Side-chain preferences of a minibinder against a DUF7673 family protein

A phenylalanine projecting from a helix, with other aromatic side chains around it and charged ones nearby, marked the site examined here on a DUF7673 family protein from Acetobacteraceae. Its partner was a helical minibinder of 94 residues.

Target sequence: MFTETEAFNHLLKMARGNSRGENIARDFLLWWWNEEVFGVFDFHRLVHLDGKTFKAIFDLSREIFLWPTTYPSVDGDFYSGLQELALWELERRGKSSS

Starting binder sequence: GLRELLENIPNMTKDEFVSIVSNESSLAENKKAAKIAFVYVADIVEENGSLSDDNKELLKVIGKIMRGEKLSELSEKDQEKFFKGVREKWKRQQ

Structure prediction before any mutation:
């Protein structure tokens, strides 16, 4: 079982790649950051994962979904990493057009 | 809302649960219930080391609720699976 920090760091490391698992990790983190901007994450996509990214998403979710006070967009140790990912993704979307 | 739902879930039928979630709860509350069901999936994966067929089906239902689909419009089987996931996680919290 990953710690919360280990799971987050793995997903953040994966999030800028372009493989199926990397796209899932990115979409999960961006959904967690700001659903209104980045859209709803399709949890059924998780059936396609295995290995470390699979483990990281489930281990992180176990820690963050039980307590309503753990939300990265308002506070927490993960704020800057998610903010940087969000800015990166918005710029990437701007290059690809609407 | 959701707190009242969870406090009563051990004594609730599936049909009562579906009625409340579909007709009385907000979209935000329904998504929170879906997150609770997901943590149940995560608990089972930790215990078993893999994602079972039952949990794959539950993930599909969770996805539907997260997209805003109404629980009352899903199949009886999907309704039952979602109800079980939320109820079982609540039991584990006790």
């Amino acid at each position: 079982m990953f710690t919360e920090t280990e799971a987050f760091n793995h997903l953040l490391k994966m999030a800028r790649g372009n493989s199926r698992g990397e796209n899932i990790a990115r979409d999960f983190l961006l959904w967690w950051w700001n659903e209104e901007v980045f859209g709803v994450f399709d949890f059924h996509r998780l059936v396609h994962l295995d290995g470390k990214t699979f483990k990281a998403i489930f281990d992180l979710s176990r820690e963050i979904f039980l307590w309503p006070t753990t939300y990265p967009s308002v506070d927490g140790d993960f704020y800057s990493g998610l903010q940087e990912l969000a800015l990166w993704e918005l710029e990437r979307r701007g290059k690809s057009s609407s | 809302g959701l707190r009242e739902l969870l406090e009563n879930i051990p004594n609730m039928t599936k049909d009562e649960f579906v009625s409340i979630v579909s007709n009385e709860s907000s979209l935000a509350e329904n998504k929170k219930a879906a997150k609770i069901a997901f943590v149940y999936v995560a608990d089972i994966v930790e215990e078993n080391g893999s994602l079972s067929d039952d949990n794959k089906e539950l993930l599909k239902v969770i996805g539907k609720i997260m997209r805003g689909e109404k629980l009352s419009e899903l199949s009886e089987k999907d309704q039952e699976k979602f109800f079980k996931g939320v109820r079982e996680k609540w039991k584990r919290q006790q």

That phenylalanine, target F58, lay against F38, V41 and A42 of the binder's third helix, while the fourth helix reached toward target F43 and its neighbours. All structures and effects on binding described here were computed, and none was measured. Each variant was compared with the parent, meaning the best design up to that point.

The first change, M66A in the binder's fourth helix, ranked far worse than the parent. The methionine had rested against target W31 and F43, and with alanine the binder could not be placed reliably. A flexible, sulfur-containing side chain fits well against aromatic rings, which a lone methyl group probably could not reach.

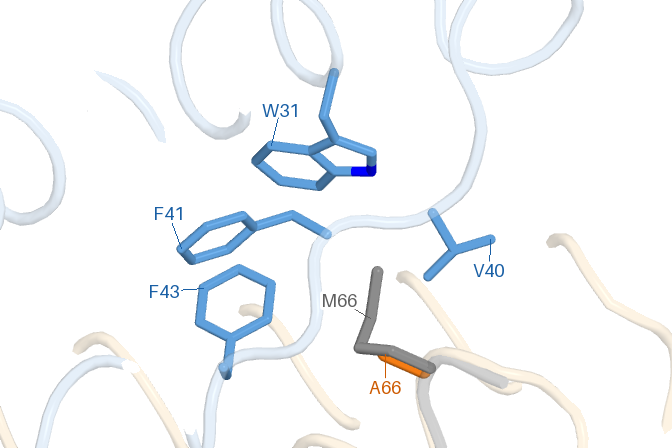
M66A overlaid on the parent's pose, with the old side chain in gray, the new one in orange and target W31, V40, F41 and F43 in blue. Throughout, dashed lines are the polar contacts of just the one model drawn; only those that persist from model to model count as bonds in the text.

E46M, in the third helix, also ranked far worse. The glutamate had touched target M1 and sat near the like charge of target D59. Methionine might have relieved that repulsion, yet the variant had no dependable predicted arrangement. The charged surroundings may have suited a polar residue, although the parent's contacts did not establish this.

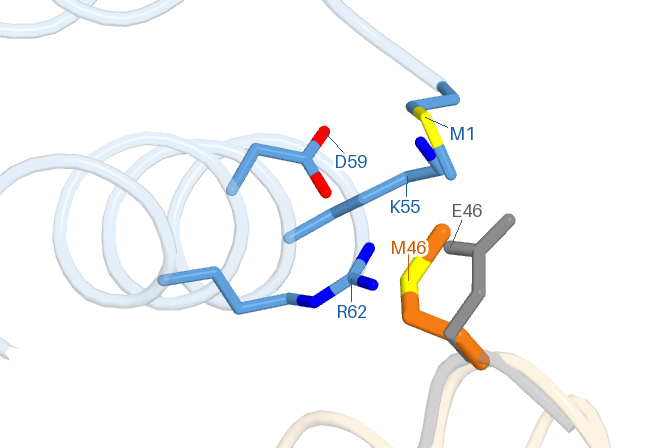
E46M with target M1, K55, D59 and R62.

With I62E in the fourth helix, the ranking was again far worse. Isoleucine had lain against target F43, whereas the glutamate variant gave no trustworthy complex. The likely cause was the cost of drawing a carboxylate out of water and setting it against a nonpolar ring.

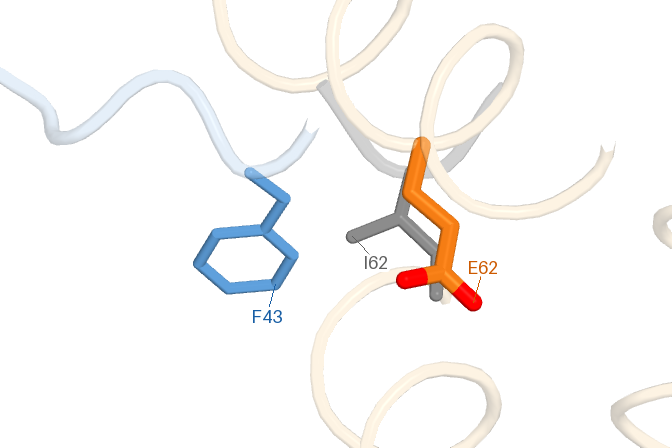
I62E beside target F43.

V39L, in the third helix, ranked better and became the parent. Valine had contacted target R62, F65 and L66, and leucine kept R62 and F65 while exchanging L66 for W67. Elsewhere, binder L59 met target L46, binder Q93 met target W67, and binder E46 left target M1. The longer side chain seemingly let the helix settle more favorably.

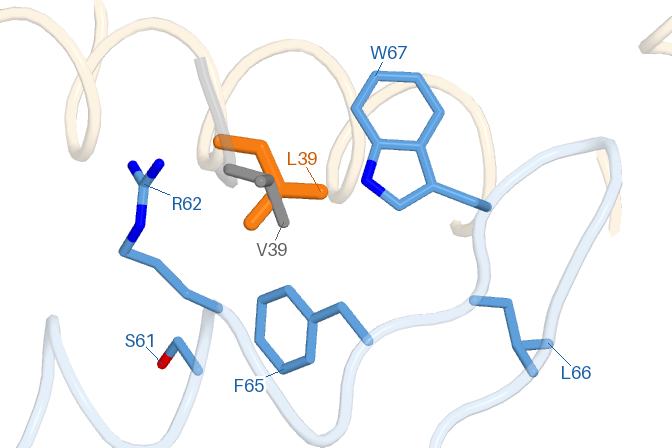
V39L among target S61, R62, F65, L66 and W67.

The neighbouring change F38M ranked worse than this new parent. Phenylalanine had nestled among target F43, L46, F58, S61 and F65, and methionine retained all but S61. A broad, rigid ring presumably filled this largely aromatic pocket more completely than a thin, flexible chain.

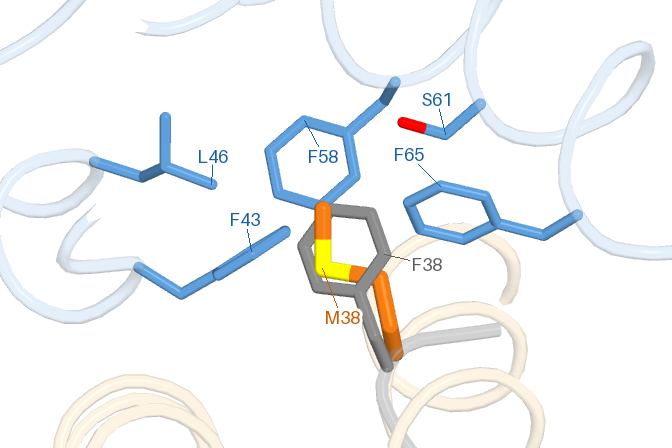
F38M among target F43, L46, F58, S61 and F65.

One turn along the same helix, V41D ranked far worse. Valine had leaned on target F58, and with aspartate the binder's position became uncertain. As with I62E, a negative charge had replaced a hydrocarbon beside a phenylalanine, probably with nothing to compensate for its lost hydration.

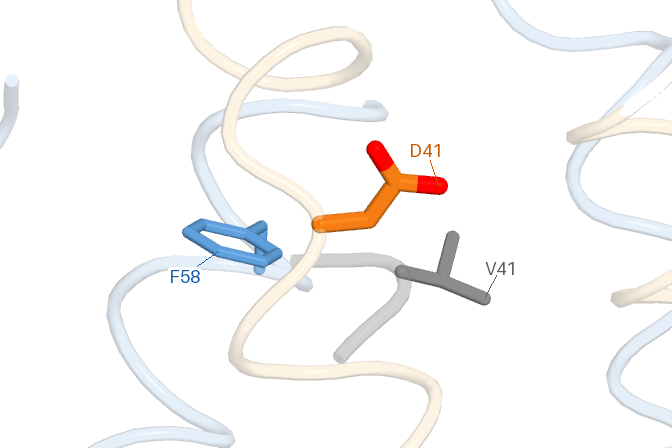
V41D beside target F58.

The L39I variant ranked far worse. Leucine had reached target R62, F65 and W67, but its isomer yielded no reliable binding geometry. Isoleucine, like the original valine, branches next to the backbone, whereas leucine branches a carbon further out and is more at home in a helix. Shape therefore appeared to matter more than hydrophobicity alone.

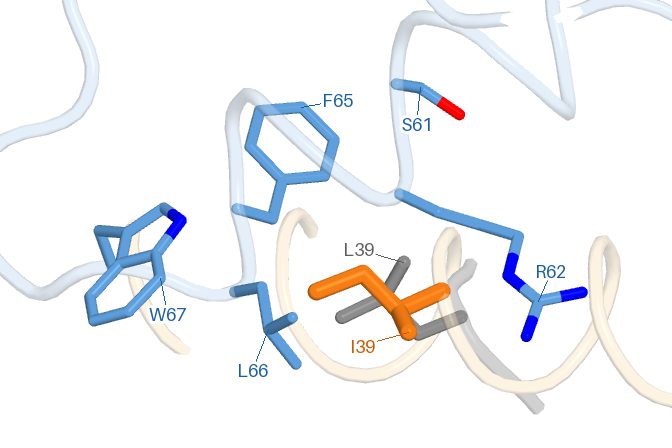
L39I with target S61, R62, F65, L66 and W67.

M66A was then repeated on the parent carrying L39, and once more ranked far worse. Without the methionine against target W31 and F43, the complex was again poorly defined. The gain in the third helix evidently had not made this side chain dispensable.

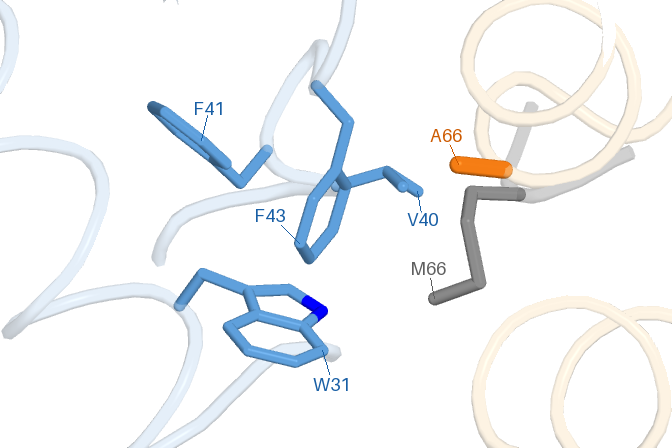
M66A overlaid on the pose of the L39 parent, near target W31, V40, F41 and F43.

L51F, in the loop between the binder's third and fourth helices, ranked better and was carried forward with L39. Leucine had touched target V47 and F54, and phenylalanine extended this to L46 and F58. Binder L39 and E46 gained contacts with target S61 and F58, respectively, while binder V41 lost target F58 and binder L59 lost target L46. The larger ring appeared to take over their share of the hydrophobic surface.

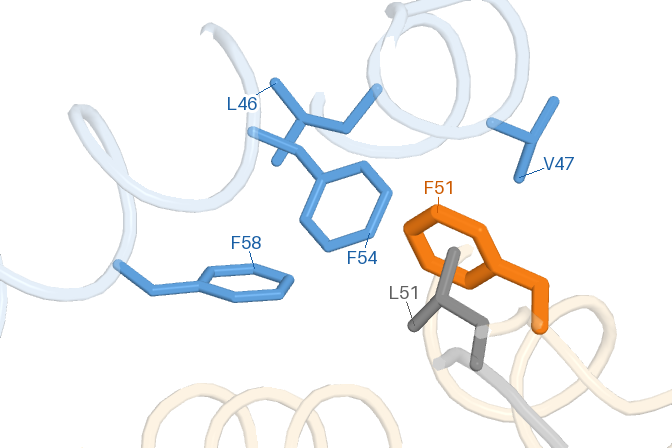
L51F among target L46, V47, F54 and F58.

G63T, in the fourth helix, ranked far better and joined the retained changes. Glycine had made no lasting contact, whereas threonine lay against target D42 and formed a hydrogen bond to the backbone of target F43. It probably filled a gap while satisfying an exposed backbone group, and replacing a flexible glycine may also have steadied the helix.

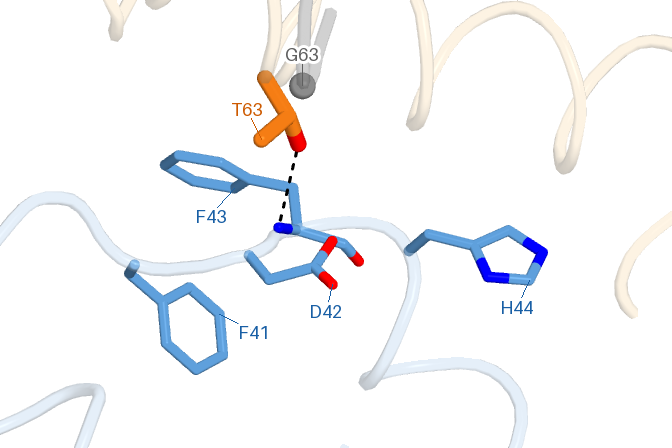
G63T alongside target F41, D42, F43 and H44.

On this parent, D43W in the third helix ranked worse. Aspartate had formed a salt bridge with target R62, while tryptophan only grazed target F58. Binder F38, V45 and F51 all lost contact with F58, although binder L39 gained it and binder A42 reached target F54. The bulky indole seemed to have disturbed the packing around that central ring.

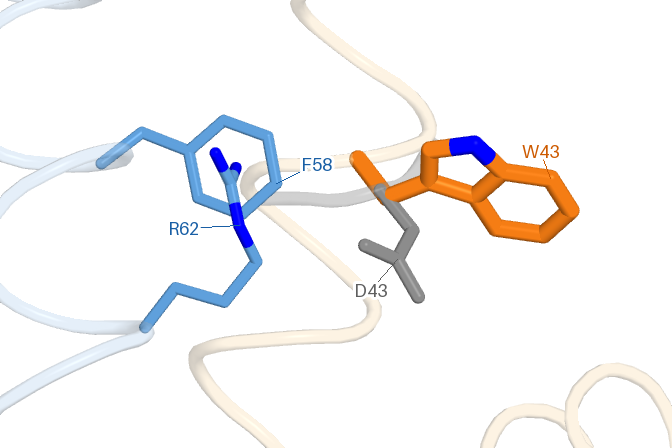
D43W with target F58 and R62.

D43E, at the same position, left the ranking essentially unchanged, and aspartate was kept. Glutamate rested on target F58 instead of pairing with target R62. This suggested that the salt bridge was replaceable, and that tryptophan had suffered from its bulk or lack of charge more than from losing that particular pairing.

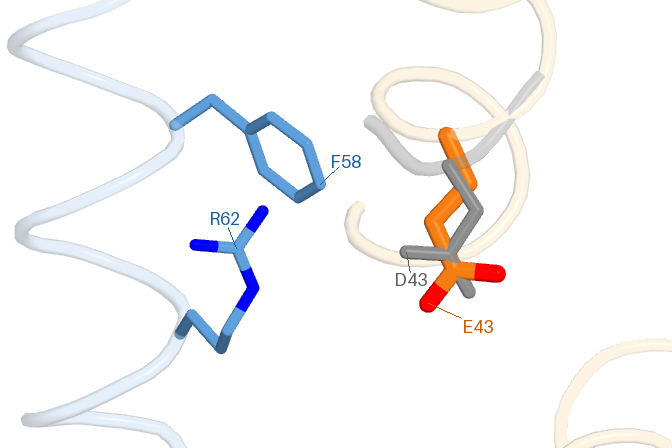
D43E with target F58 and R62.

In the fifth helix, K89L ranked far worse. Although the lysine had touched target L66 in the starting design, it had no persistent target contact in the parent, and leucine made none either. The only contact lost was between binder K35 and target W31, which left so large a decline unexplained.

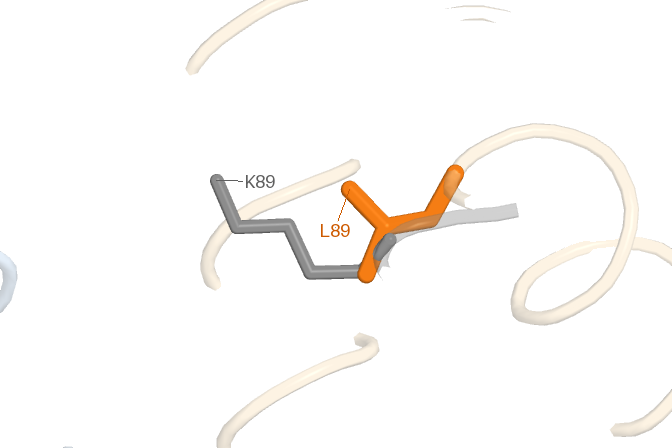
K89L, with no target residue near enough to be drawn.

I36V, in the third helix, ranked about level with the parent and was not adopted. Neither side chain engaged the target consistently, so removing one carbon at this position presumably mattered little to the interface.

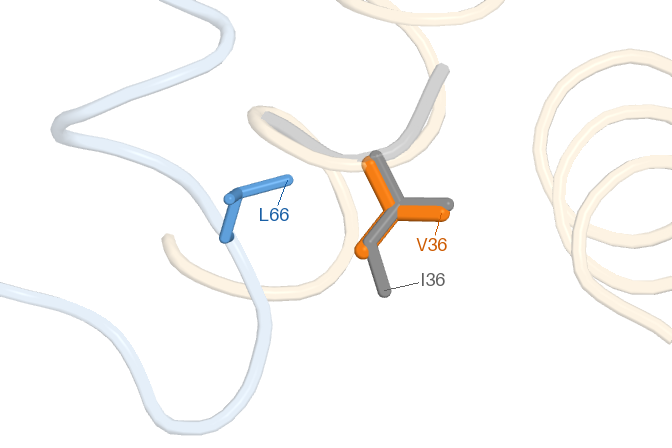
I36V with target L66.

A worse ranking followed A42L in the same helix. Alanine had sat against target F58, with its backbone hydrogen-bonded to target R62. Leucine touched target F54 and F58 but lacked that bond. Binder F38 also parted from target F58 and S61, and binder D43 lost its salt bridge to R62. The larger side chain probably wedged the helices apart where they had been close.

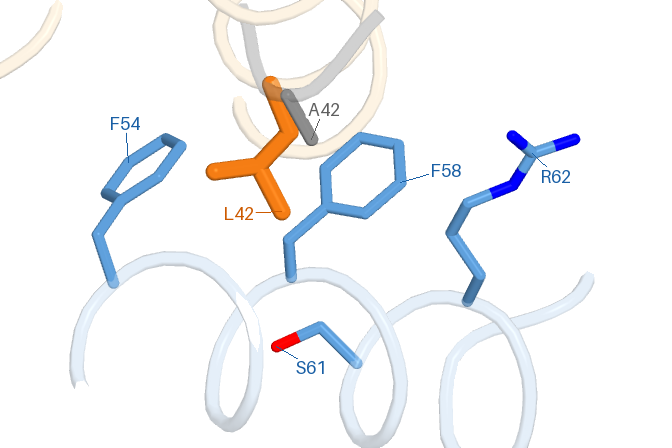
A42L among target F54, F58, S61 and R62.

K31R, earlier in the third helix, ranked much the same as the parent, which was retained. Arginine formed a salt bridge with target E35 just as lysine had, so either cation seemed adequate. Binder K35 lost its contact with target W31 here too, making that loss an unlikely sole cause of the K89L result.

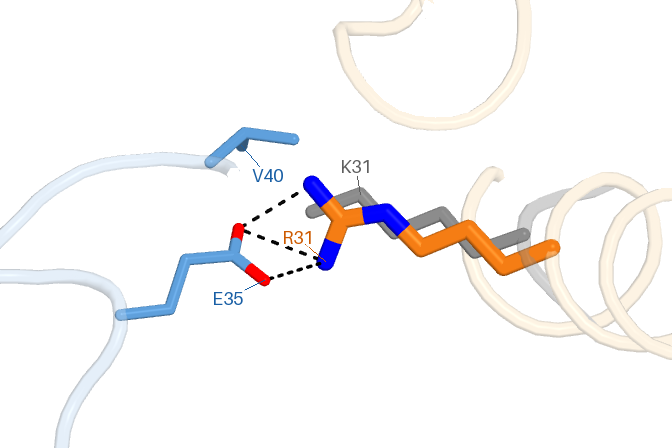
K31R with target E35 and V40.

The best design overall combined V39L, L51F and G63T. It ranked far better than the starting binder, and its interface was predicted with confidence.

Final binder sequence: GLRELLENIPNMTKDEFVSIVSNESSLAENKKAAKIAFLYVADIVEENGSFSDDNKELLKVITKIMRGEKLSELSEKDQEKFFKGVREKWKRQQ

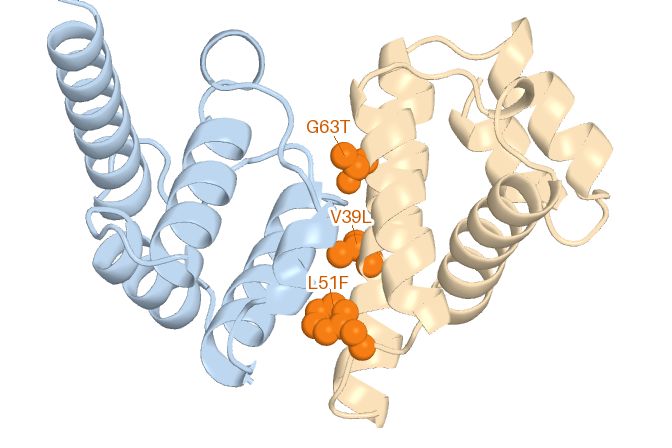
The final complex, with the target in pale blue, the binder in pale orange and the side chains that differ from the start as orange spheres.

Taken together, the predictions favored a binder that covered target F43, F54, F58 and F65 with closely fitted nonpolar side chains. On the binder, this meant phenylalanine at positions 38 and 51, leucine in preference to valine or isoleucine at 39, and a small alanine at 42. The fourth helix fared best with hydrophobic I62 against target F43, the long M66 against target W31, and T63 hydrogen-bonded to the target backbone. Some charged binder positions were more forgiving, with lysine or arginine serving at 31 and aspartate or glutamate at 43.

The predictions disfavored acidic residues at binder positions 41 and 62, added bulk such as leucine at 42 or tryptophan at 43, and shortening of M66 to alanine. They also favored keeping binder E46, which paired with target K55 and R62 in the final complex, and binder K89, whose value could not be read from its contacts.